Researcher: The target is a DUF1934 domain-containing protein from Mycoplasmatota.

Target sequence: MRVKFSSLIKSPQSEDQKIAFESKLEKEEEISIDTQEPFTSYTFTNPENKGVLRIEIYNNKALLITEFSTIVLDKEQKHTIEYNTTYGQMFLESSLQLLSKTENEVNIHYSLYTLKGELVGQYFVVLEIEN

Starting minibinder: SEKIRELFKRLRKKFPFDFFFELIIPYLEELEDIEDEEEVKEILEEIFGKFGAEKIAERMFEELYGN

Co-folded model of the target and the binder:
Amino acid sequence: MRVKFSSLIKSPQSEDQKIAFESKLEKEEEISIDTQEPFTSYTFTNPENKGVLRIEIYNNKALLITEFSTIVLDKEQKHTIEYNTTYGQMFLESSLQLLSKTENEVNIHYSLYTLKGELVGQYFVVLEIEN
Amino acid sequence: SEKIRELFKRLRKKFPFDFFFELIIPYLEELEDIEDEEEVKEILEEIFGKFGAEKIAERMFEELYGN
């Protein structure tokens, strides 16, 4: 099983950026031990930097998990996101605009803001699942 | 200043292609033309204060002008 990942990144401070790659996908249907919520996990590696991405899709929320952070995306509320770098910790607020999932496609549109509410970037993430 | 431009080249190379870090560096690019150390310190504190990241501002300033 493979995934085609893409993310279009729009920022007021720079030109639009696009990240795209194809990788081997580990897809699992799971149940959260803590909340008993069912979710689908998508785990794959960015081949350019060897970074592992894990995306968890719930009914009304998503988690984007990397080495540096867990971005919590929730239809009902904003979340404070902690980024851990070698220079220290940084904090942002997340806002989910769209979350949709089919058997072969996942779409996640979200924004990140400073703690003062200034837009940092908008992200348009697509997973295309290929068997 | 040249010190600032060199630091940012290292930051772009050290942190892998990551959607978050690619967005933070453009906030800092205005520093490349500033020579006054105290002005650089104030701008670093202002930028990183938006992210609750005053420790990062301190460490970057120390890397640029410390020792």

Modeller: All the structures and outcomes we discuss are computed predictions, not measurements.

Researcher: The first mutant has glutamate in place of binder Leu23, alanine in place of Ile56 and aspartate in place of Glu63. Leu23 touches target Ile9, Val120 and Tyr123, Ile56 meets target Tyr87, Gly88 and Met90, and Glu63 hydrogen-bonds to that Tyr87. How does it bind?

Modeller: More weakly than the start, by prediction, so the start remains our baseline. No reliable pose emerges. Putting charge on a nonpolar patch and trimming a hydrophobic contact could both cost something.

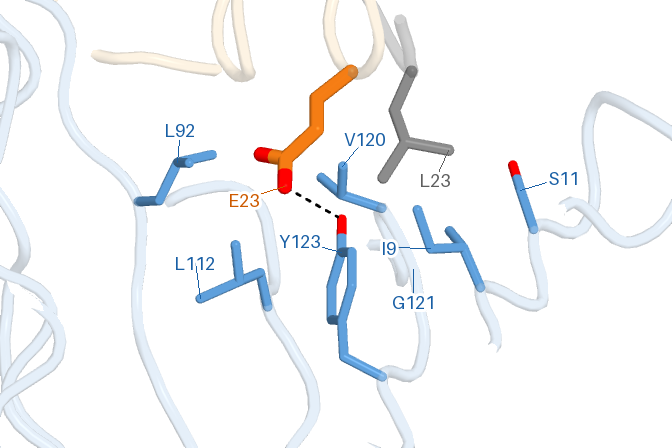
Glutamate in place of Leu23 near target Ile9, Val120 and Tyr123, with the old side chain gray, the new orange and target residues blue. Only one of the repeated predictions is pictured each time, with dashes for its possible hydrogen bonds; the discussion ignores those that don't recur across predictions.

Researcher: Take proline in place of Phe17, which grazes target Ile19, Glu48 and Asn49, and lysine in place of Ala53, which rests on target Met90. Harmful or helpful?

Modeller: Very harmful, the prediction says, and the binder's placement becomes uncertain. Proline may restrict its loop, or lysine may be too long and polar beside target Met90.

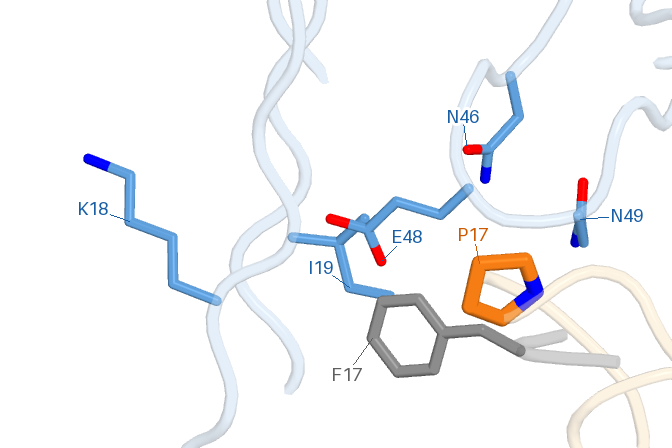
Proline in place of Phe17, with target Ile19, Glu48 and Asn49.

Researcher: Does binding improve or worsen with glutamine in place of Pro16 and leucine in place of Phe20? The proline touches target Asn49, and the phenylalanine target Tyr83, Met90 and Leu92.

Modeller: Neither; it looks neutral in the prediction, and the baseline stays. Gln16 makes a backbone hydrogen bond to target Asn49. Leu20 keeps target Tyr83 and Leu92, so a smaller hydrophobe seems adequate.

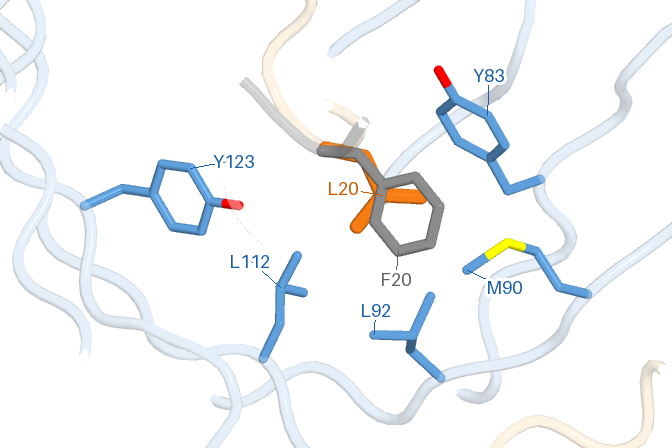
Leucine in place of Phe20, with target Tyr83, Met90 and Leu92.

Researcher: How does the binder fare with glutamine in place of Glu22, which brushes target Gln17, and histidine in place of Tyr27, which lies against target Gln13?

Modeller: It is predicted to bind more weakly, with no dependable pose. Those modest contacts don't explain the loss.

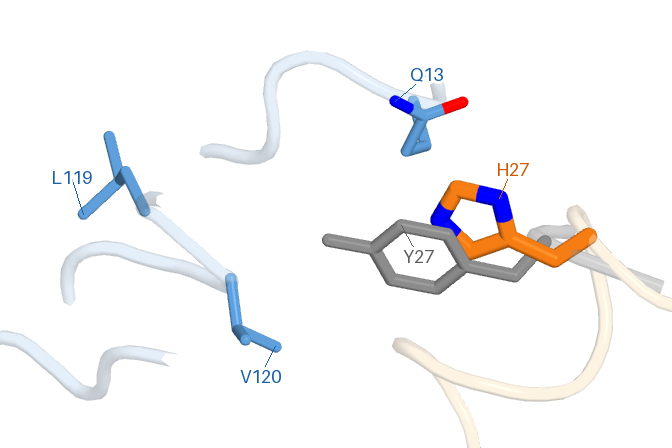
Histidine in place of Tyr27, overlaid on the earlier pose near target Gln13, Leu119 and Val120.

Researcher: Now combine leucine in place of Phe20, tyrosine in place of Leu23 and lysine in place of Arg59. The first two sit on the nonpolar patches already described, and Arg59 leans on target Tyr87. Helpful or harmful?

Modeller: Helpful, as modelled, and this becomes the baseline. Leu20 touches target Met90 and Leu92, Tyr23 meets target Thr114 and Val120, and Lys59 keeps target Tyr87. Tyrosine may suit the patch's edge, offering both a ring and a polar tip, but no change is isolated.

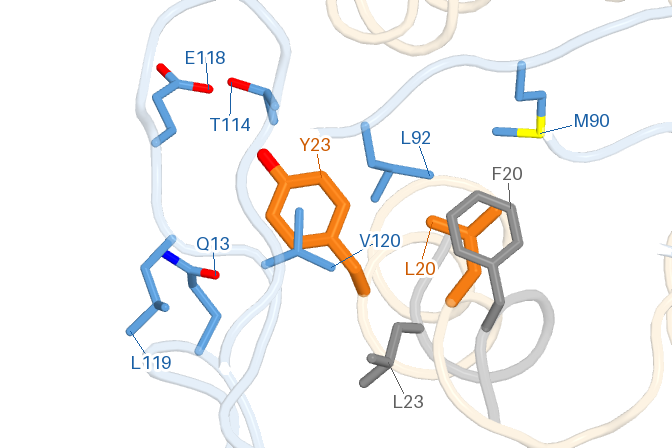
Tyrosine in place of Leu23 and leucine in place of Phe20, with target Met90, Leu92, Thr114 and Val120.

Researcher: What about isoleucine in place of Phe48, histidine in place of Lys50 and asparagine in place of Ile56? Phe48 and Ile56 both contact target Met90. Lys50 forms a salt bridge with target Glu118 and a backbone hydrogen bond with target Leu115.

Modeller: That greatly worsens predicted binding, and no trustworthy pose remains. Histidine is mostly uncharged and asparagine is polar, so the salt bridge and the hydrophobic cover over target Met90 may both suffer.

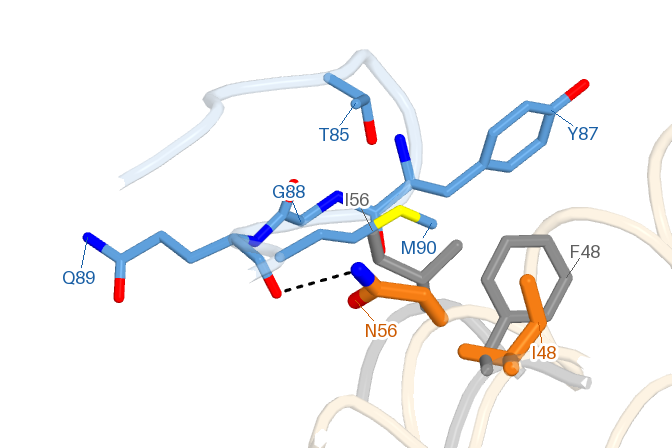
Asparagine in place of Ile56 and isoleucine in place of Phe48, with target Tyr87, Gly88 and Met90.

Researcher: Try aspartate in place of Lys14, which skims target Phe68, Thr86 and Tyr87, and arginine in place of Lys41, which has no lasting target contact. How does that compare?

Modeller: It is expected to bind much as the baseline does, and isn't kept. Asp14 hydrogen-bonds to target Thr86 and, through backbone, Tyr83, while Arg41 stays uninvolved. Exposed hydrogen bonds may gain little because water competes for them.

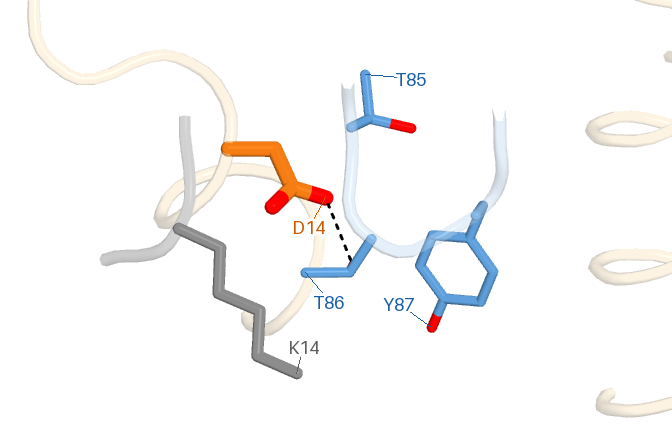
Aspartate in place of Lys14, with target Thr85, Thr86 and Tyr87.

Researcher: Is it harmful or helpful to have glutamate in place of Phe17 and valine in place of Ile24? They only graze target Glu48 and Met90, respectively.

Modeller: Neither; roughly neutral by prediction, so the baseline stands. Glu17 finds no consistent partner and Val24 still brushes target Met90. Both positions seem peripheral in this pose.

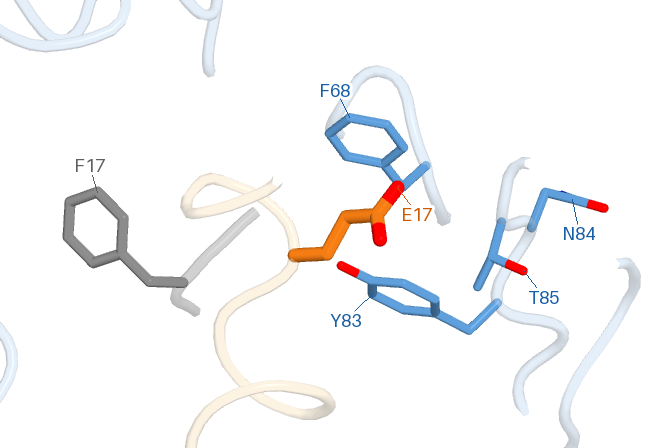
Glutamate in place of Phe17, with the old binder overlaid on the new pose and target Phe68, Tyr83 and Thr85 shown.

Researcher: Pair aspartate in place of Lys14, still in light contact, with serine in place of Phe15, which lies against target Thr85 and Met90. Does binding improve or worsen?

Modeller: It improves in the prediction, and both changes carry forward. Asp14 has no stable contact and Ser15 just grazes target Thr66, but the pose shifts. Binder Pro16 now meets target Phe5 and makes a backbone hydrogen bond to target Ser7. Removing the ring may let the loop settle differently, since the aspartate gave no gain in its earlier pairing.

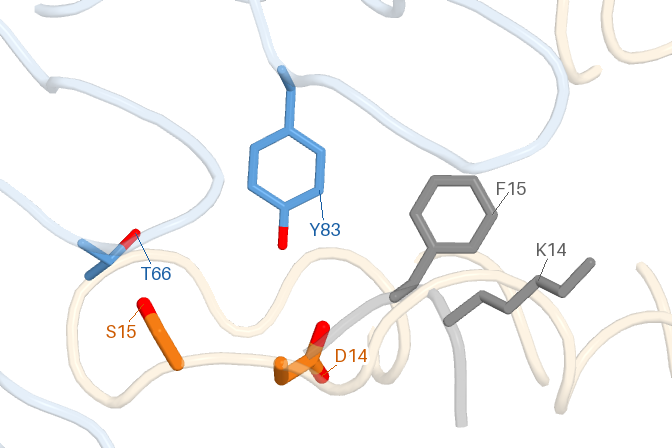
Serine in place of Phe15 and aspartate in place of Lys14 near target Thr66 and Tyr83, with the old binder overlaid on the new pose.

Researcher: Next come glutamate in place of Leu7, phenylalanine in place of Leu11 and tyrosine in place of Phe48. Both leucines touch target Tyr87, Leu11 also touches target Thr85, and Phe48 covers target Met90. How does it bind?

Modeller: Less tightly than the baseline, as computed. Tyr48 keeps target Met90, but Glu7 hardly reaches target Tyr87 and Phe11 retains only target Thr85. Thinner packing around the target's tyrosine is a plausible cause.

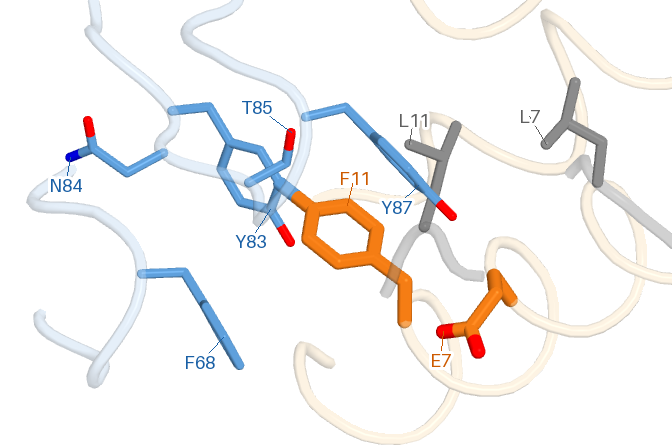
Phenylalanine in place of Leu11 and glutamate in place of Leu7 near target Thr85 and Tyr87, with the old binder overlaid on the new pose.

Researcher: Consider glycine in place of Phe19, which contacts target Ile9, Gln17 and Ile19, and valine in place of Leu64, which has no regular target partner. Harmful or helpful?

Modeller: Helpful, the prediction says, making this the baseline. Gly19 gives up the ring's contacts and forms a backbone hydrogen bond with target Tyr123, while Val64 remains off the interface. Glycine's small size and flexibility may let the loop approach more closely, though the valine could contribute.

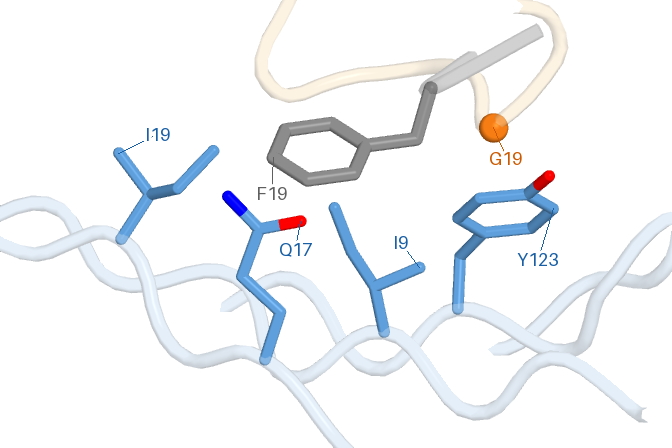
Glycine in place of Phe19, with target Ile9, Gln17, Ile19 and Tyr123.

Researcher: What do methionine in place of Phe17 and leucine in place of Asp18 do? Phe17 now nestles among target Phe5, Leu53, Ile55, Leu64 and Thr66, with a backbone hydrogen bond to target Tyr110. Asp18 touches target Tyr83.

Modeller: They sharply worsen predicted binding. Met17 loses target Ile55 and Thr66, while Leu18 adds target Ile71, Leu112 and a backbone hydrogen bond to Tyr123. Elsewhere, binder Leu11 leaves target Tyr87 and binder Pro16 leaves target Leu53. This mix doesn't explain so large a drop.

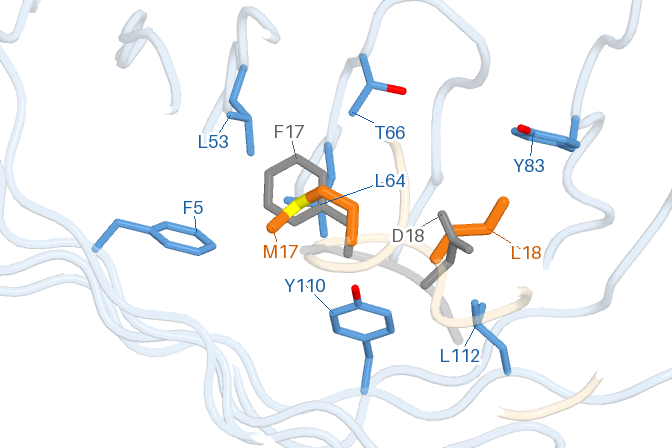
Methionine in place of Phe17 and leucine in place of Asp18, with target Phe5, Leu53, Tyr83 and Leu112.

Researcher: Suppose we have valine in place of Glu22, lightly touching the target's loop around Gln13 and Ser14, and phenylalanine in place of Lys50, the partner of target Glu118. How does that compare?

Modeller: It is predicted to bind far more weakly. Val22 stays marginal. Phe50 keeps the backbone bond to target Leu115 and lies against target Thr114, Lys116 and Glu118, but cannot form the salt bridge. That lost charge pairing is the likeliest explanation.

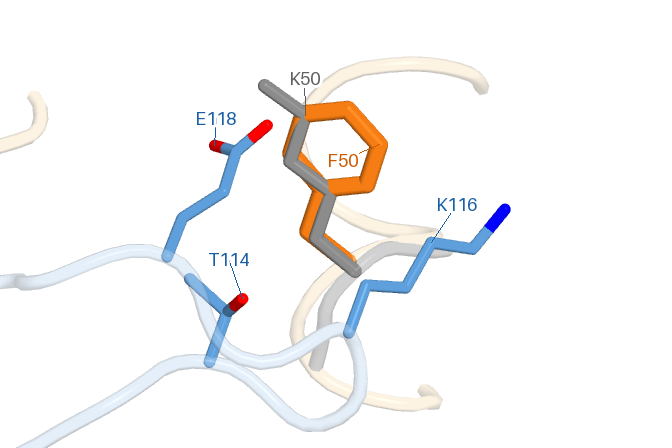
Phenylalanine in place of Lys50, with target Thr114, Lys116 and Glu118.

Researcher: Take phenylalanine in place of Arg12, which rests on target Tyr83, and tryptophan in place of Pro16, which fits against target Phe5, Ile19 and Leu53. Helpful or harmful?

Modeller: Strongly harmful, as modelled. Phe12 moves to target Met90. Trp16 reaches target Phe21 and Asn46 but loses Leu53 and the backbone bond to Ser7. Binder Phe17 also loses its bond to target Tyr110, suggesting that the added bulk unseats the loop.

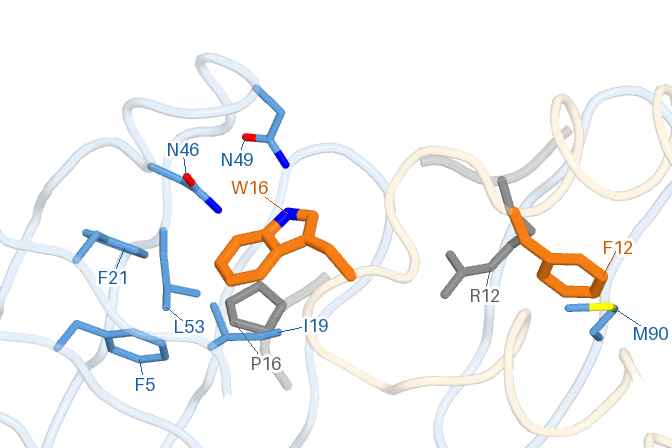
Tryptophan in place of Pro16 and phenylalanine in place of Arg12 near target Phe5, Phe21 and Met90, with the old binder overlaid on the new pose.

Researcher: Does binding improve or worsen with valine in place of Arg12, beside target Tyr83, and arginine in place of Lys41, away from the interface?

Modeller: It improves by prediction, and the baseline takes both. Val12 still touches target Tyr83 and Arg41 has no settled partner, so the contacts offer no clear reason. A compact nonpolar side chain may sit more easily there than a long charged one.

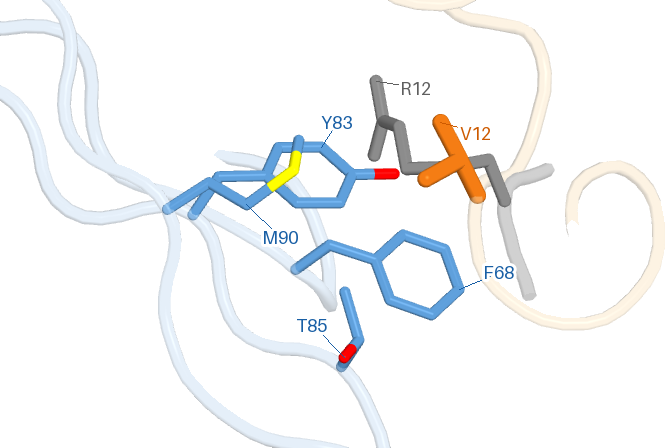
Valine in place of Arg12, with target Phe68, Tyr83, Thr85 and Met90.

Researcher: How about lysine in place of Leu7, tryptophan in place of Phe17 and arginine in place of Lys50? The old residues engage target Tyr87, the pocket around target Leu53, and target Glu118, respectively.

Modeller: Predicted binding is about the same, so the baseline holds. Lys7 only brushes target Tyr87, Trp17 adds target Ile65 and Ile71, and Arg50 preserves the salt bridge. The pocket seems to accept a larger ring, though gains and losses may cancel.

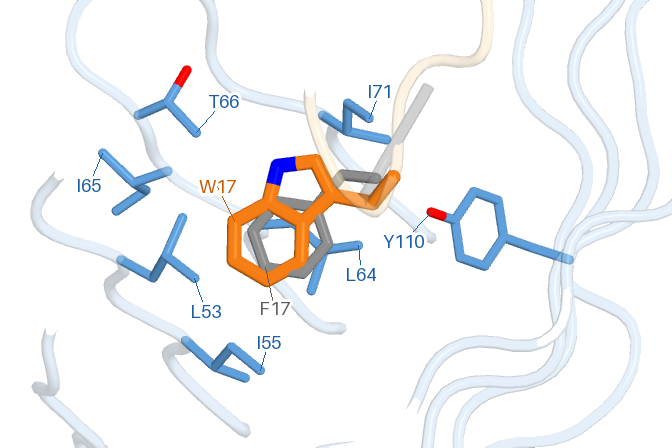
Tryptophan in place of Phe17, with target Leu53, Ile55, Ile65 and Ile71.

Researcher: Now take leucine in place of Asp18, currently just grazing target Ile71, Tyr83 and Leu112, and lysine in place of Tyr27, which hydrogen-bonds to target Gln13. Harmful or helpful?

Modeller: Helpful in the prediction, and both join the baseline. Leu18 sits firmly against those target residues, while Lys27 scarcely meets target Gln13. Replacing a charge in nonpolar surroundings plausibly helps, but this leucine also appeared in a much poorer mutant, so context seems to matter.

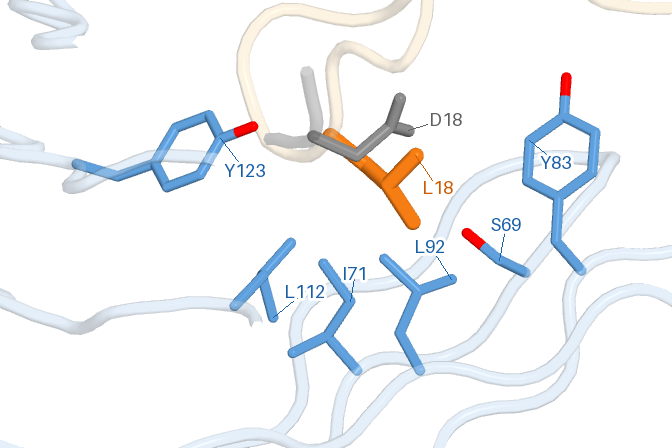
Leucine in place of Asp18, with target Ile71, Tyr83 and Leu112.

Researcher: Does binding improve or worsen with methionine in place of Phe17, in the target's pocket, and valine in place of Ile24, which skims target Met90?

Modeller: Neither; it is computed to be neutral, and isn't kept. Met17 retains target Leu53, Ile55, Leu64 and the backbone bond to Tyr110, while Val24 has no persistent contact. Met17 and Leu18 coexist here, so their earlier poor showing apparently depends on the rest of the binder.

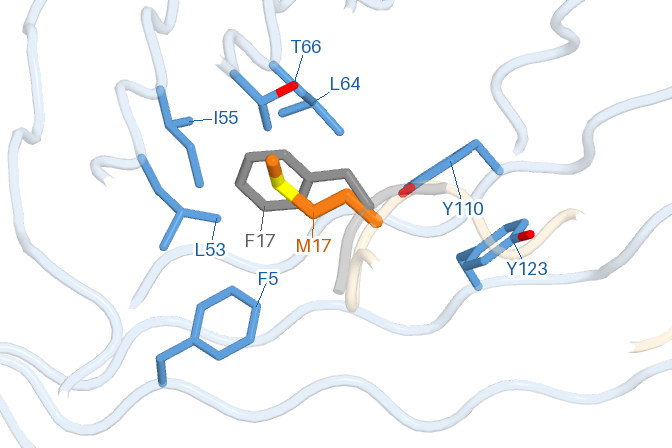
Methionine in place of Phe17, with target Leu53, Ile55, Leu64 and Tyr110.

Researcher: Which design comes out best overall?

Modeller: The baseline that gains Leu18 and Lys27. It also carries Val12, Asp14, Ser15, Gly19, Leu20, Tyr23, Arg41, Lys59 and Val64. It is predicted to bind far better than the start, with a confidently modelled interface.

Final sequence: SEKIRELFKRLVKDSPFLGLFEYIIPKLEELEDIEDEEEVREILEEIFGKFGAEKIAEKMFEEVYGN

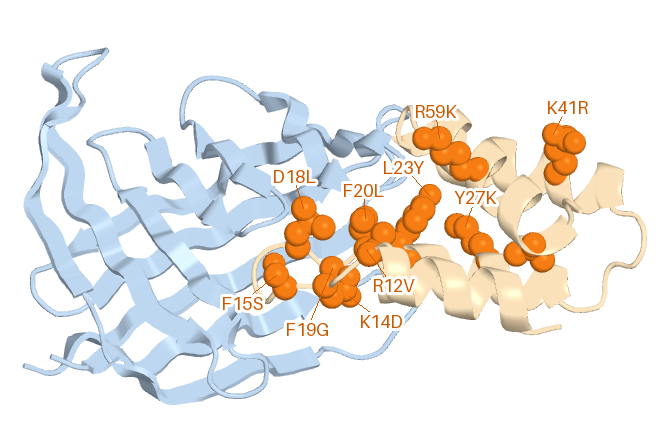
The whole final complex, with the target pale blue, the binder pale orange and side chains that differ from the start as orange spheres.

Researcher: What does this target want from a binder?

Modeller: The predictions favor a loop seated against the target's hydrophobic strands. That means binder Pro16 by target Phe5, a sizeable hydrophobe at 17 by target Leu53 and Ile55, and leucine at 18 by target Ile71 and Leu112. Small residues at 12, 15 and 19 accompany gains, and the loop makes backbone hydrogen bonds to target Ser7, Tyr110 and Tyr123.

They also favor nonpolar cover for target Met90 from binder Leu20, Phe48, Phe51, Ala53 and Ile56, and for target Tyr87 from binder Leu7, Leu11 and Met60. Binder Tyr23 suits target Thr114 and Val120, and position 50 seems to need lysine or arginine opposite target Glu118.

They argue against losing that positive charge, adding bulky rings at 12 and 16, or putting polar side chains at 53 and 56. Every mutant combines changes, so each preference remains an inference.